A helical protein surface poses a mixed chemical problem to anything meant to bind it. Its broad aromatic and aliphatic patches reward close, nonpolar contact, but they are interrupted by charged and polar groups that lose their water when covered and need partners in return. The target here was a Fis family transcriptional regulator from Paraburkholderia, and the binder was a small protein of 91 residues. Every structure and every binding outcome described below was computed, and none was measured.

The target sequence was: MAQMKQRRLSREMLLPLPVQKARALSLEYHLSLSVLAAGDGSFDQAATLLQAIWHARFLAGREDVNAEHLAAAESALDAITSRVDAGEAWTVTGAERTAIAGGLSIHDQLTAREPYHRFVAAWAQIQHLARESQETST

The starting binder sequence was: DDDDDEEFEEIVEFLKEVLDIVRELPNKYPVSRKIFLEAFYIRAISQNIMFFSDDDEEDDEEIEEKVELVKSLLEKFFILFIEDMERQANQ

Modelled complex:
């Protein structure tokens, strides 16, 4: 029944992520924030969080009411990485933690609501951004 | 055809090696913003290939294009990383 794989993918694409997968993803993101805020974080946690925030931005689209909160979360991550670039440890202020947590809550809501095909398309937008970044760094 | 599965597994093994490099180096050495961003992009693309392309067996050309992008970004990452290490050594 090799053709059933393709039909299952089409049906899956019309529905949101299954609840268990959505919960596992949410746990990974919120745990990453907790590790970073505790001073035990590294590149892995910061990269994981930035992926979640950018994925939420692309999933929400350009006219979403959450844009200000997602921008604040991204700015918090930019501040963290800028301090590390200046030689400081991977640390998070209280305000930065609050902003990032707000962004993760928005990602949770969008993941629970949006069809899987939107989830995949939004994830692919991060790849497109990477290609544009390479083209502009001549 | 089982050859497609074996070919994809080779791509996955390559991407796992790439992910180890871009994870280990920024954790082991000081991370500039450029190094963070290049490693981030490589990570995001590699994870996209590994998570989603397995469900689209008919997109071999698209997968190959993404793998070539990963290779290009990895080369850029090493150049930037070496430059940062040399800058630190000259301080």
């Amino acid at each position: 029944m090799a053709q059933m794989k393709q039909r299952r993918l089409s049906r899956e694409m019309l529905l949101p992520l299954p609840v268990q997968k959505a919960r596992a993803l949410s746990l990974e993101y919120h745990l990453s924030l907790s590790v970073l805020a505790a001073g035990d974080g590294s590149f892995d946690q910061a990269a994981t969080l930035l992926q979640a925030i950018w994925h939420a931005r692309f999933l929400a689209g350009r006219e979403d009411v959450n844009a200000e909160h997602l921008a604040a979360a991204e700015s918090a991550l930019d501040a963290i990485t800028s301090r590390v670039d200046a030689g400081e440890a991977w640390t998070v202020t209280g305000a930065e933690r609050t902003a990032i947590a707000g962004g993760l809550s928005i990602h949770d809501q969008l993941t629970a609501r949006e069809p899987y095909h939107r989830f995949v398309a939004a994830w692919a937008q991060i790849q497109h951004l990477a290609r544009e970044s390479q083209e502009t760094s001549t | 055809d089982d050859d497609d599965d074996e070919e994809f597994e080779e791509i996955v093994e390559f991407l796992k090696e790439v992910l180890d490099i871009v994870r280990e180096l920024p954790n082991k050495y000081p991370v500039s913003r450029k190094i963070f961003l290049e490693a981030f992009y490589i990570r995001a693309i590699s994870q996209n290939i590994m998570f989603f392309s397995d469900d689209d067996e008919e997109d071999d050309e698209e997968i190959e294009e993404k793998v070539e992008l990963v290779k290009s970004l990895l080369e850029k990452f090493f150049i930037l990383f070496i430059e940062d290490m040399e800058r630190q050594a000259n301080q």

On the target, Phe43, Leu50, Trp54, Phe119, Trp123 and Ile126 supplied much of the nonpolar surface, with Lys21, Asp44, Asp78 and Arg131 as charged points around it. The starting binder met this surface mainly with its second helix, where Phe36, Phe40, Tyr41 and Phe52 made the nonpolar contacts. Arg23 on the first helix paired with the target's Asp44, and Arg33 paired with Asp78. Mutations were then tried one trial after another, each on the best design so far.

The first trial placed methionine in place of Asn48, in the binder's second helix. Modeling suggested that this mutation greatly loosened binding to the target relative to the starting design, which was retained. Asn48 had rested against the target's Trp123. The variant gave no dependable placement on the target, so its contacts could not explain the loss.

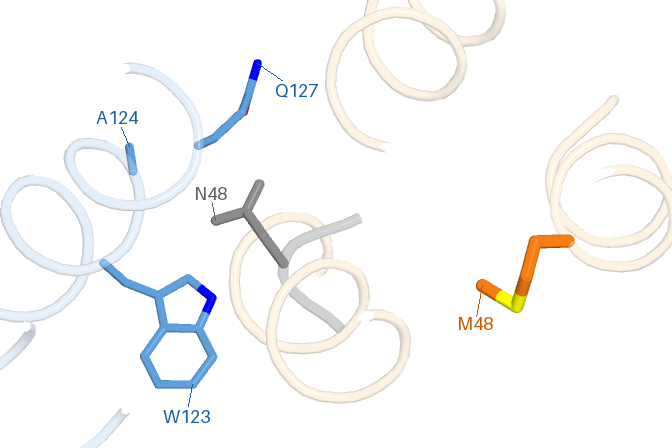
Methionine in place of Asn48, laid onto the earlier design's pose, with the target's Trp123, Ala124 and Gln127; the old side chain is gray, the new one orange and the target residues blue. Only one of the repeated predictions is pictured each time, with dashes for its possible hydrogen bonds; only those that persist from model to model count as bonds in the text.

The second trial put methionine in place of Arg23, on the first helix. With this mutation, the predicted hold of the binder on the target loosened greatly, and the starting design still stood. Arg23 had formed a salt bridge with the target's Asp44. Methionine carries no charge and could not replace that pairing, a likely reason for the loss, although the variant's own position was too uncertain to inspect.

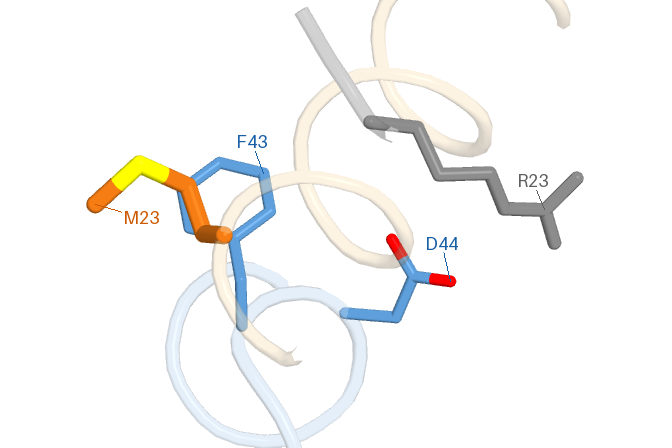
Methionine in place of Arg23, laid onto the earlier design's pose, with the target's Phe43 and Asp44.

The third trial combined serine in place of Ala44 with methionine in place of Asn48, both in the second helix. Introduced into the best design so far, the pair produced a large predicted loss in binding, and neither mutation was kept. Ala44 had only grazed the target's Gln51, Trp123 and Ile126, while Asn48 lay against Trp123. Again no trustworthy arrangement emerged, and the contacts did not show which mutation was responsible.

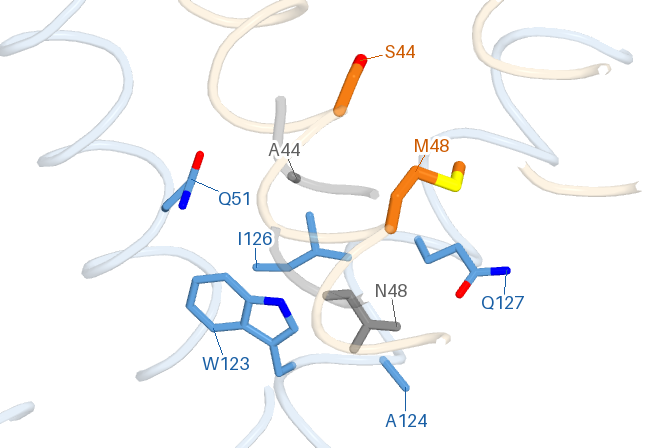
Serine in place of Ala44 and methionine in place of Asn48, laid onto the earlier design's pose, with the target's Gln51, Trp123, Ala124, Ile126 and Gln127.

The fourth trial combined histidine in place of Arg43 with serine in place of Ala44. The computed verdict on binding was improved, and this double variant became the best design so far. Arg43 had touched the target's Ala47 and hydrogen-bonded to Thr48 and Gln51. His43 kept the bond to Thr48, gave up the one to Gln51, and added contact with Phe43. Ser44 hydrogen-bonded to Gln51 and Trp123, with its backbone also bonding to Trp123. Serine's added polarity plausibly helped, but the two mutations came together and their shares cannot be separated.

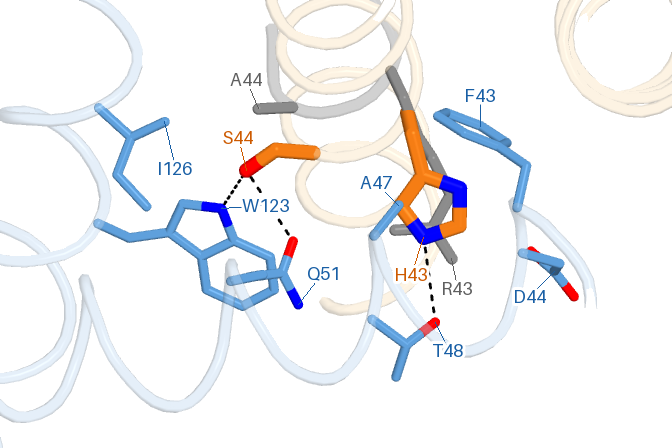
Histidine in place of Arg43 and serine in place of Ala44, with the target's Phe43, Asp44, Ala47, Thr48, Gln51, Trp123 and Ile126.

The fifth trial placed glycine in place of Tyr41, in the second helix, and aspartate in place of Glu57, in the following loop. Predicted binding by this variant trailed far behind that of the best design so far, which remained in place. Tyr41 had lain against the target's Ile126, Leu129 and Ala130, and Glu57 against Arg7. Glycine has no side chain to cover that nonpolar patch, which may account for much of the loss, but the paired mutation leaves this unproven.

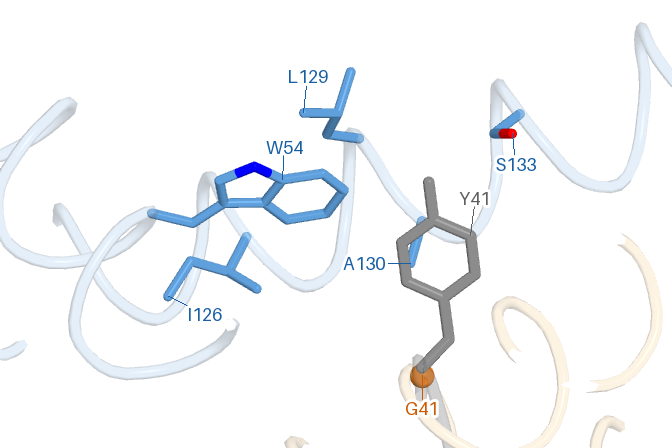
Glycine in place of Tyr41, with the target's Trp54, Ile126, Leu129, Ala130 and Ser133.

The sixth trial returned to methionine in place of Asn48, now alongside His43 and Ser44. Modeling suggested that the mutation again greatly loosened binding relative to the best design so far, and it was dropped. Asn48 still touched the target's Trp123 before the change. As before, the variant's placement was unreliable and the contacts offered no explanation.

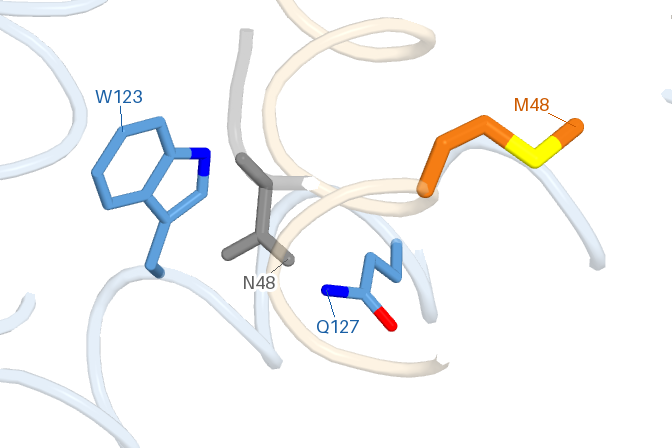
Methionine in place of Asn48, laid onto the earlier design's pose, with the target's Trp123 and Gln127.

The seventh trial joined phenylalanine in place of Val22, on the first helix, to tyrosine in place of Asp54, in the loop after the second. With both mutations, the binder's predicted hold on the target loosened greatly, and neither was carried forward. Phe22 still met the target's Phe43, as Val22 had. Tyr54 only brushed Lys21, where Asp54 had formed a salt bridge. That lost charge pairing probably contributed, but hydrogen bonds made by the binder's Asn27 and Ser44 also vanished, and the mutations were not tested apart.

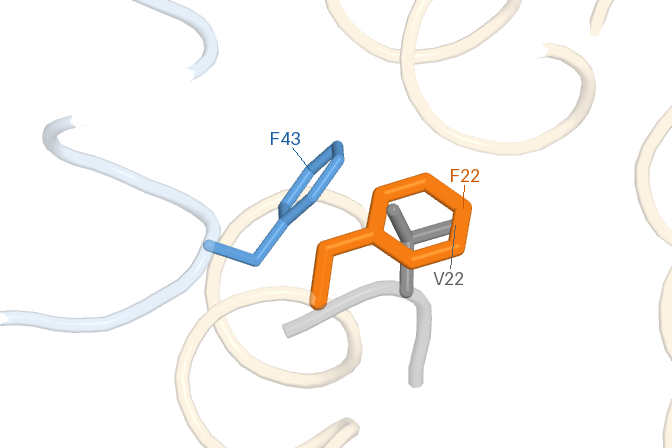
Phenylalanine in place of Val22, with the target's Phe43.

The eighth trial put leucine in place of Tyr41 and glutamine in place of Glu57. Introduced into the best design so far, the two produced a large predicted loss in binding, and that design was retained. The same contacts were at stake as in the glycine trial: Tyr41 with the target's Ile126, Leu129 and Ala130, and Glu57 with Arg7. Leucine is nonpolar but lacks an aromatic ring, a possible reason for the failure. No reliable pose was available to test the idea.

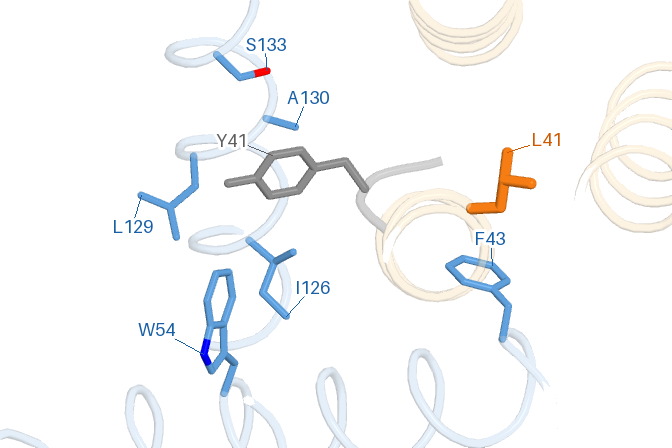
Leucine in place of Tyr41, laid onto the earlier design's pose, with the target's Phe43, Trp54, Ile126, Leu129, Ala130 and Ser133.

The ninth trial placed glutamine in place of His43 and alanine in place of Ser44. The computed verdict on binding was much worsened, so His43 and Ser44 stayed. Gln43 made only slight contact with the target's Phe43, Asp44, Ala47 and Thr48, losing histidine's hydrogen bond to Thr48. Ala44, with no polar side-chain group, lost the side-chain bonds to Gln51 and Trp123. Those missing polar contacts probably mattered, though the trial could not divide the blame.

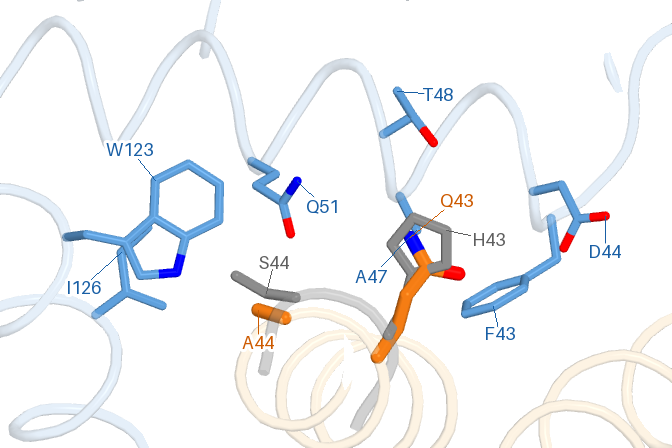
Glutamine in place of His43 and alanine in place of Ser44, with the target's Phe43, Asp44, Ala47, Thr48, Gln51, Trp123 and Ile126.

The tenth trial tested glutamate in place of Asp55, in the loop after the second helix. Predicted binding by this variant trailed that of the best design so far, and the mutation was not adopted. Asp55 had hydrogen-bonded to the target's Tyr116, whereas Glu55 formed a salt bridge with Lys21. The binder's Phe51 meanwhile lost its contacts with Lys21 and Leu25. The longer acid may thus have gained one partner at the expense of others.

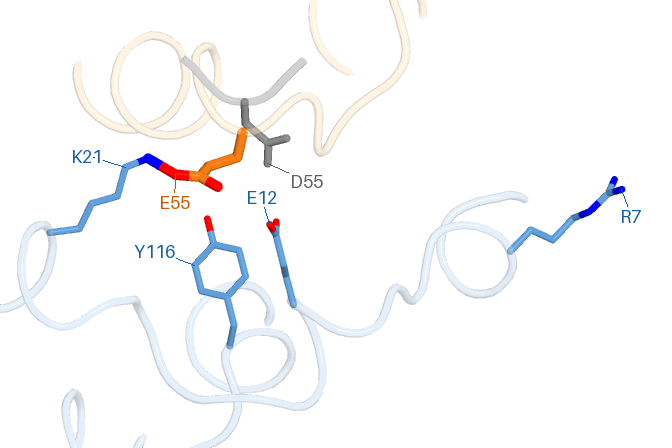
Glutamate in place of Asp55, with the target's Arg7, Glu12, Lys21 and Tyr116.

The eleventh trial placed methionine in place of Pro26, on the first helix. Modeling suggested that the mutation tightened binding relative to the best design so far, and the variant took over that role. Both side chains lay against the target's Phe43, but methionine is longer and may have offered it more nonpolar surface. The neighboring Asn27 also gained a hydrogen bond to Trp90.

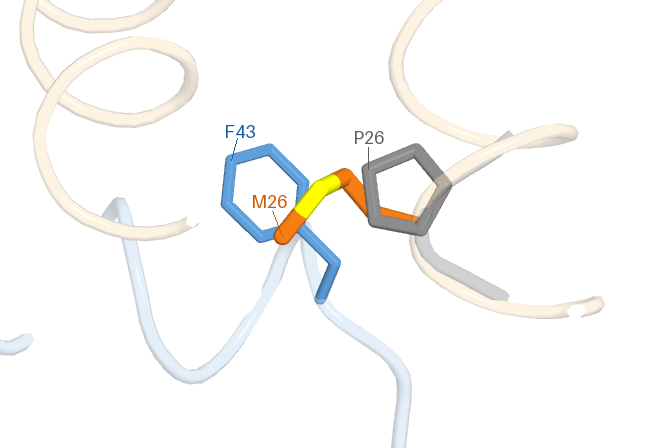
Methionine in place of Pro26, with the target's Phe43.

The twelfth trial put arginine in place of Pro30, in the loop between the first two helices. With this mutation, the predicted hold of the binder on the target was essentially unchanged, and Pro30 was kept. Proline had only skimmed the target's Val84, Asp85 and Gly87. Arg30 hydrogen-bonded to the backbone of Asp85 and touched Ala86 and Gly87. The cost of stripping water from arginine's charge may have offset these additions.

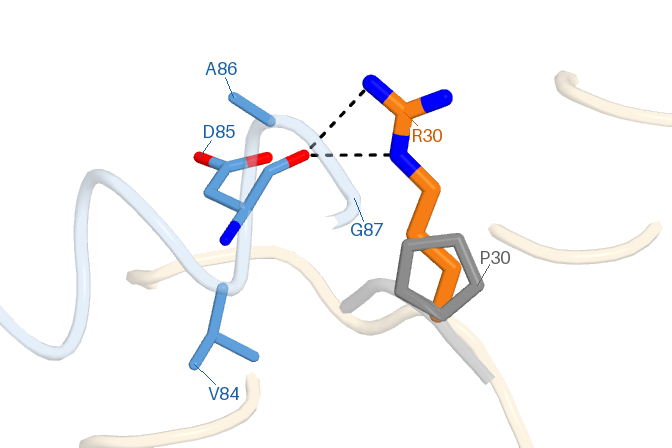
Arginine in place of Pro30, with the target's Val84, Asp85, Ala86 and Gly87.

The thirteenth trial joined lysine in place of Arg33, in the second helix, to glutamate in place of Asp55. Introduced into the best design so far, the pair produced almost no net change in predicted binding, and the existing design stood. Lys33 preserved the salt bridge to the target's Asp78 and added a hydrogen bond to Ser82. Glu55 again paired with Lys21 while touching Tyr116, this time without a loss of contacts at Phe51. Lysine's retained positive charge probably explains why position 33 tolerated the swap.

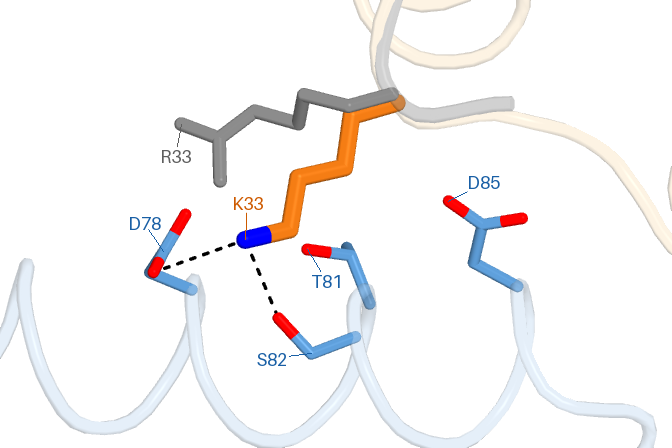
Lysine in place of Arg33, with the target's Asp78, Thr81, Ser82 and Asp85.

The fourteenth trial combined aspartate in place of Asn27 with methionine in place of Asn48. The computed verdict on binding was steady, and neither mutation was carried forward. Asp27 kept its contact with the target's Ser42 and its hydrogen bonds to Trp90 and the backbone of Phe43. Met48 lay against Trp123, as Asn48 had, though Ser44 lost its bonds to that tryptophan. Why Met48 was tolerated here, and not earlier, was not clear from the contacts.

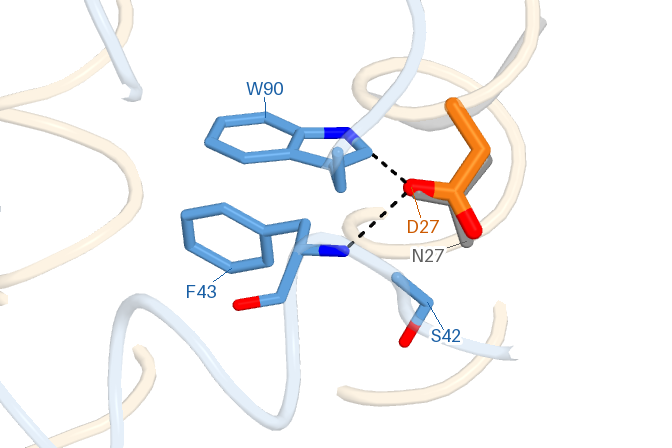
Aspartate in place of Asn27, with the target's Ser42, Phe43 and Trp90.

The fifteenth trial placed alanine in place of Val31, in a loop, and proline in place of Phe51, in the second helix. Predicted binding by this variant trailed far behind that of the best design so far, which was kept. Phe51 had touched the target's Leu17, Lys21, Leu25, Phe119 and Trp123, and its backbone had bonded to Lys21. Pro51 held no steady contact, and the whole binder sat differently. Losing the large aromatic side chain is a likely cause, but Ala31 was present too.

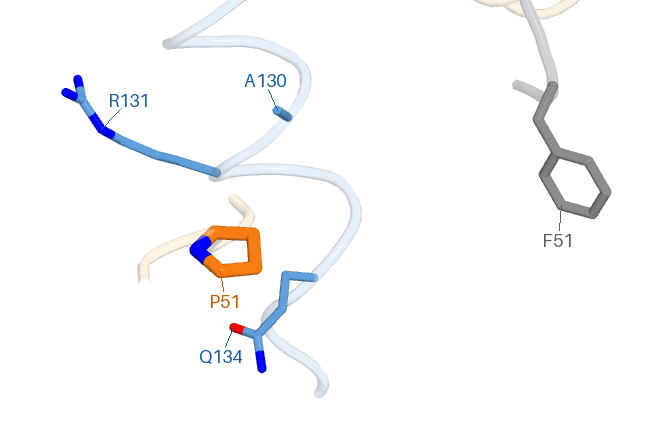
Proline in place of Phe51, with the old binder laid onto the new pose, and the target's Ala130, Arg131 and Gln134.

The sixteenth trial tested lysine in place of Arg33 alone. Modeling suggested that it left binding about the same as in the best design so far, and Arg33 remained. Lys33 again held its salt bridge to the target's Asp78 and its hydrogen bond to Ser82. This fits the view that a positive charge is what matters here.

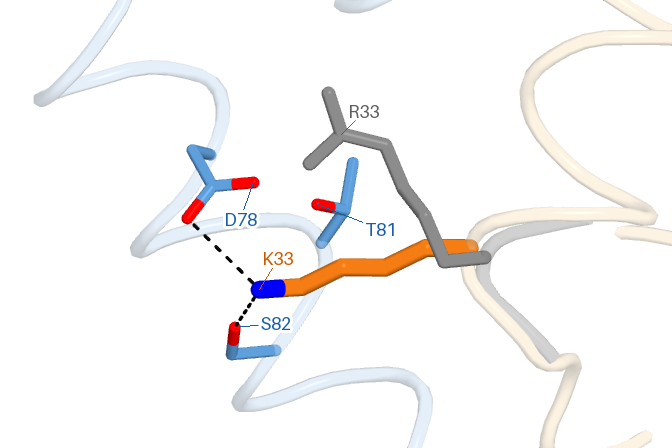
Lysine in place of Arg33, with the target's Asp78, Thr81 and Ser82.

The seventeenth trial tested aspartate in place of Asn27 alone. With this mutation, the binder's predicted hold on the target was roughly unchanged, and Asn27 was retained. Asp27 reproduced the contact with the target's Ser42 and the hydrogen bonds to Trp90 and the backbone of Phe43. The two side chains are similar in size, which may be why either served.

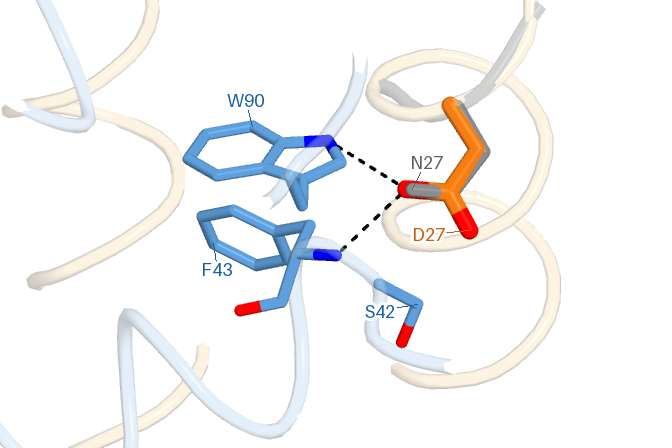
Aspartate in place of Asn27, with the target's Ser42, Phe43 and Trp90.

The eighteenth trial put leucine in place of Tyr41 and threonine in place of Asp59, a loop residue. Introduced into the best design so far, the pair produced a large predicted loss in binding, and both mutations were set aside. Asp59 had no steady contact with the target, whereas Tyr41 touched Ile126, Leu129 and Ala130. Suspicion therefore falls on the missing aromatic ring, although no dependable pose confirmed it.

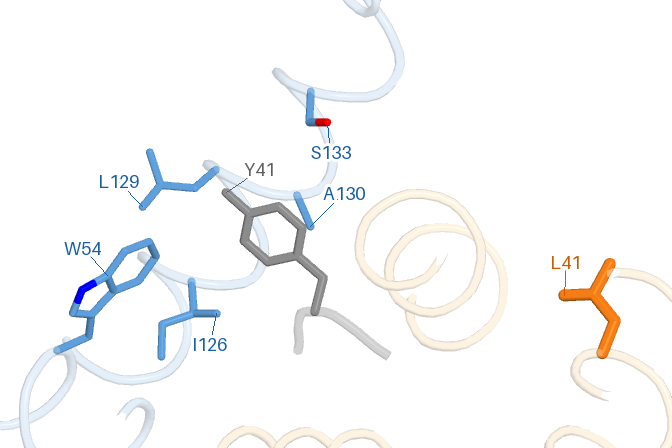
Leucine in place of Tyr41, laid onto the earlier design's pose, with the target's Trp54, Ile126, Leu129, Ala130 and Ser133.

The nineteenth trial placed isoleucine in place of Phe40, in the second helix. The computed verdict on binding was much worsened, and Phe40 stayed. Ile40 still met the target's Ala47, Leu50, Gln51 and Trp54, but no longer reached Ile126. Ser44 also lost its hydrogen bonds to Trp123. Isoleucine's smaller, nonaromatic side chain probably filled this site less well.

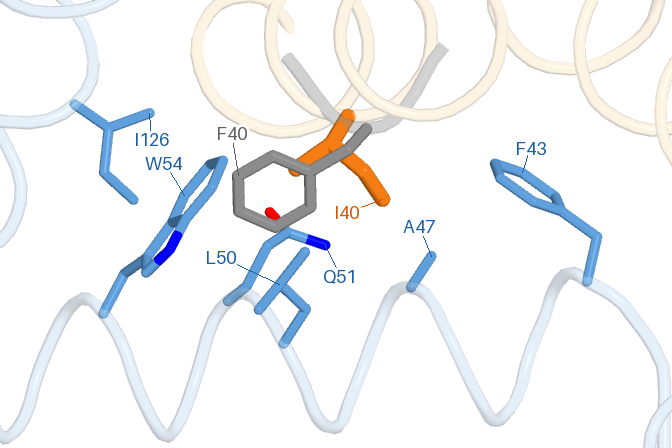
Isoleucine in place of Phe40, with the target's Phe43, Ala47, Leu50, Gln51, Trp54 and Ile126.

The best design overall was therefore the one carrying Met26, His43 and Ser44, with a predicted hold on the target far better than that of the starting binder.

The final binder sequence was: DDDDDEEFEEIVEFLKEVLDIVRELMNKYPVSRKIFLEAFYIHSISQNIMFFSDDDEEDDEEIEEKVELVKSLLEKFFILFIEDMERQANQ

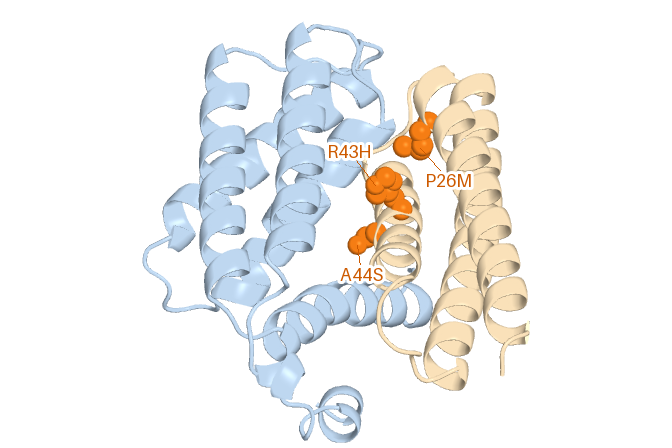
The whole final complex, with the target in pale blue, the binder in pale orange, and the side chains that differ from the start as orange spheres.

Taken together, the predictions favored a binder whose second helix presents large aromatic side chains to this target. Phe40 was clearly preferred to isoleucine. Tyr41 outperformed both glycine and leucine, though always with a second mutation present, and Phe51 appeared important with the same reservation. Phe36 and Phe52 made similar contacts but were never tested.

Around that core, the predictions favored matched charge. Position 23 wanted arginine opposite the target's Asp44, not a neutral methionine, while position 33 accepted either arginine or lysine opposite Asp78. Near Lys21, aspartate at positions 54 and 55 was the safer choice. Tyrosine at 54 failed only in company with Phe22, and glutamate at 55 was worse alone but neutral later beside Lys33 and Met26.

At positions 43 and 44, histidine and serine did well as a pair, and glutamine with alanine did poorly; their separate contributions remain unknown. Position 26 favored methionine over proline against Phe43, and position 27 accepted asparagine or aspartate. Asparagine was the safer residue at 48, since methionine failed in three trials and was tolerated only alongside Asp27 in the design that already had Met26. Above all, the predictions advised against trimming the aromatic side chains, removing the charge at position 23, or assuming that an added contact, such as those of Arg30, must improve binding.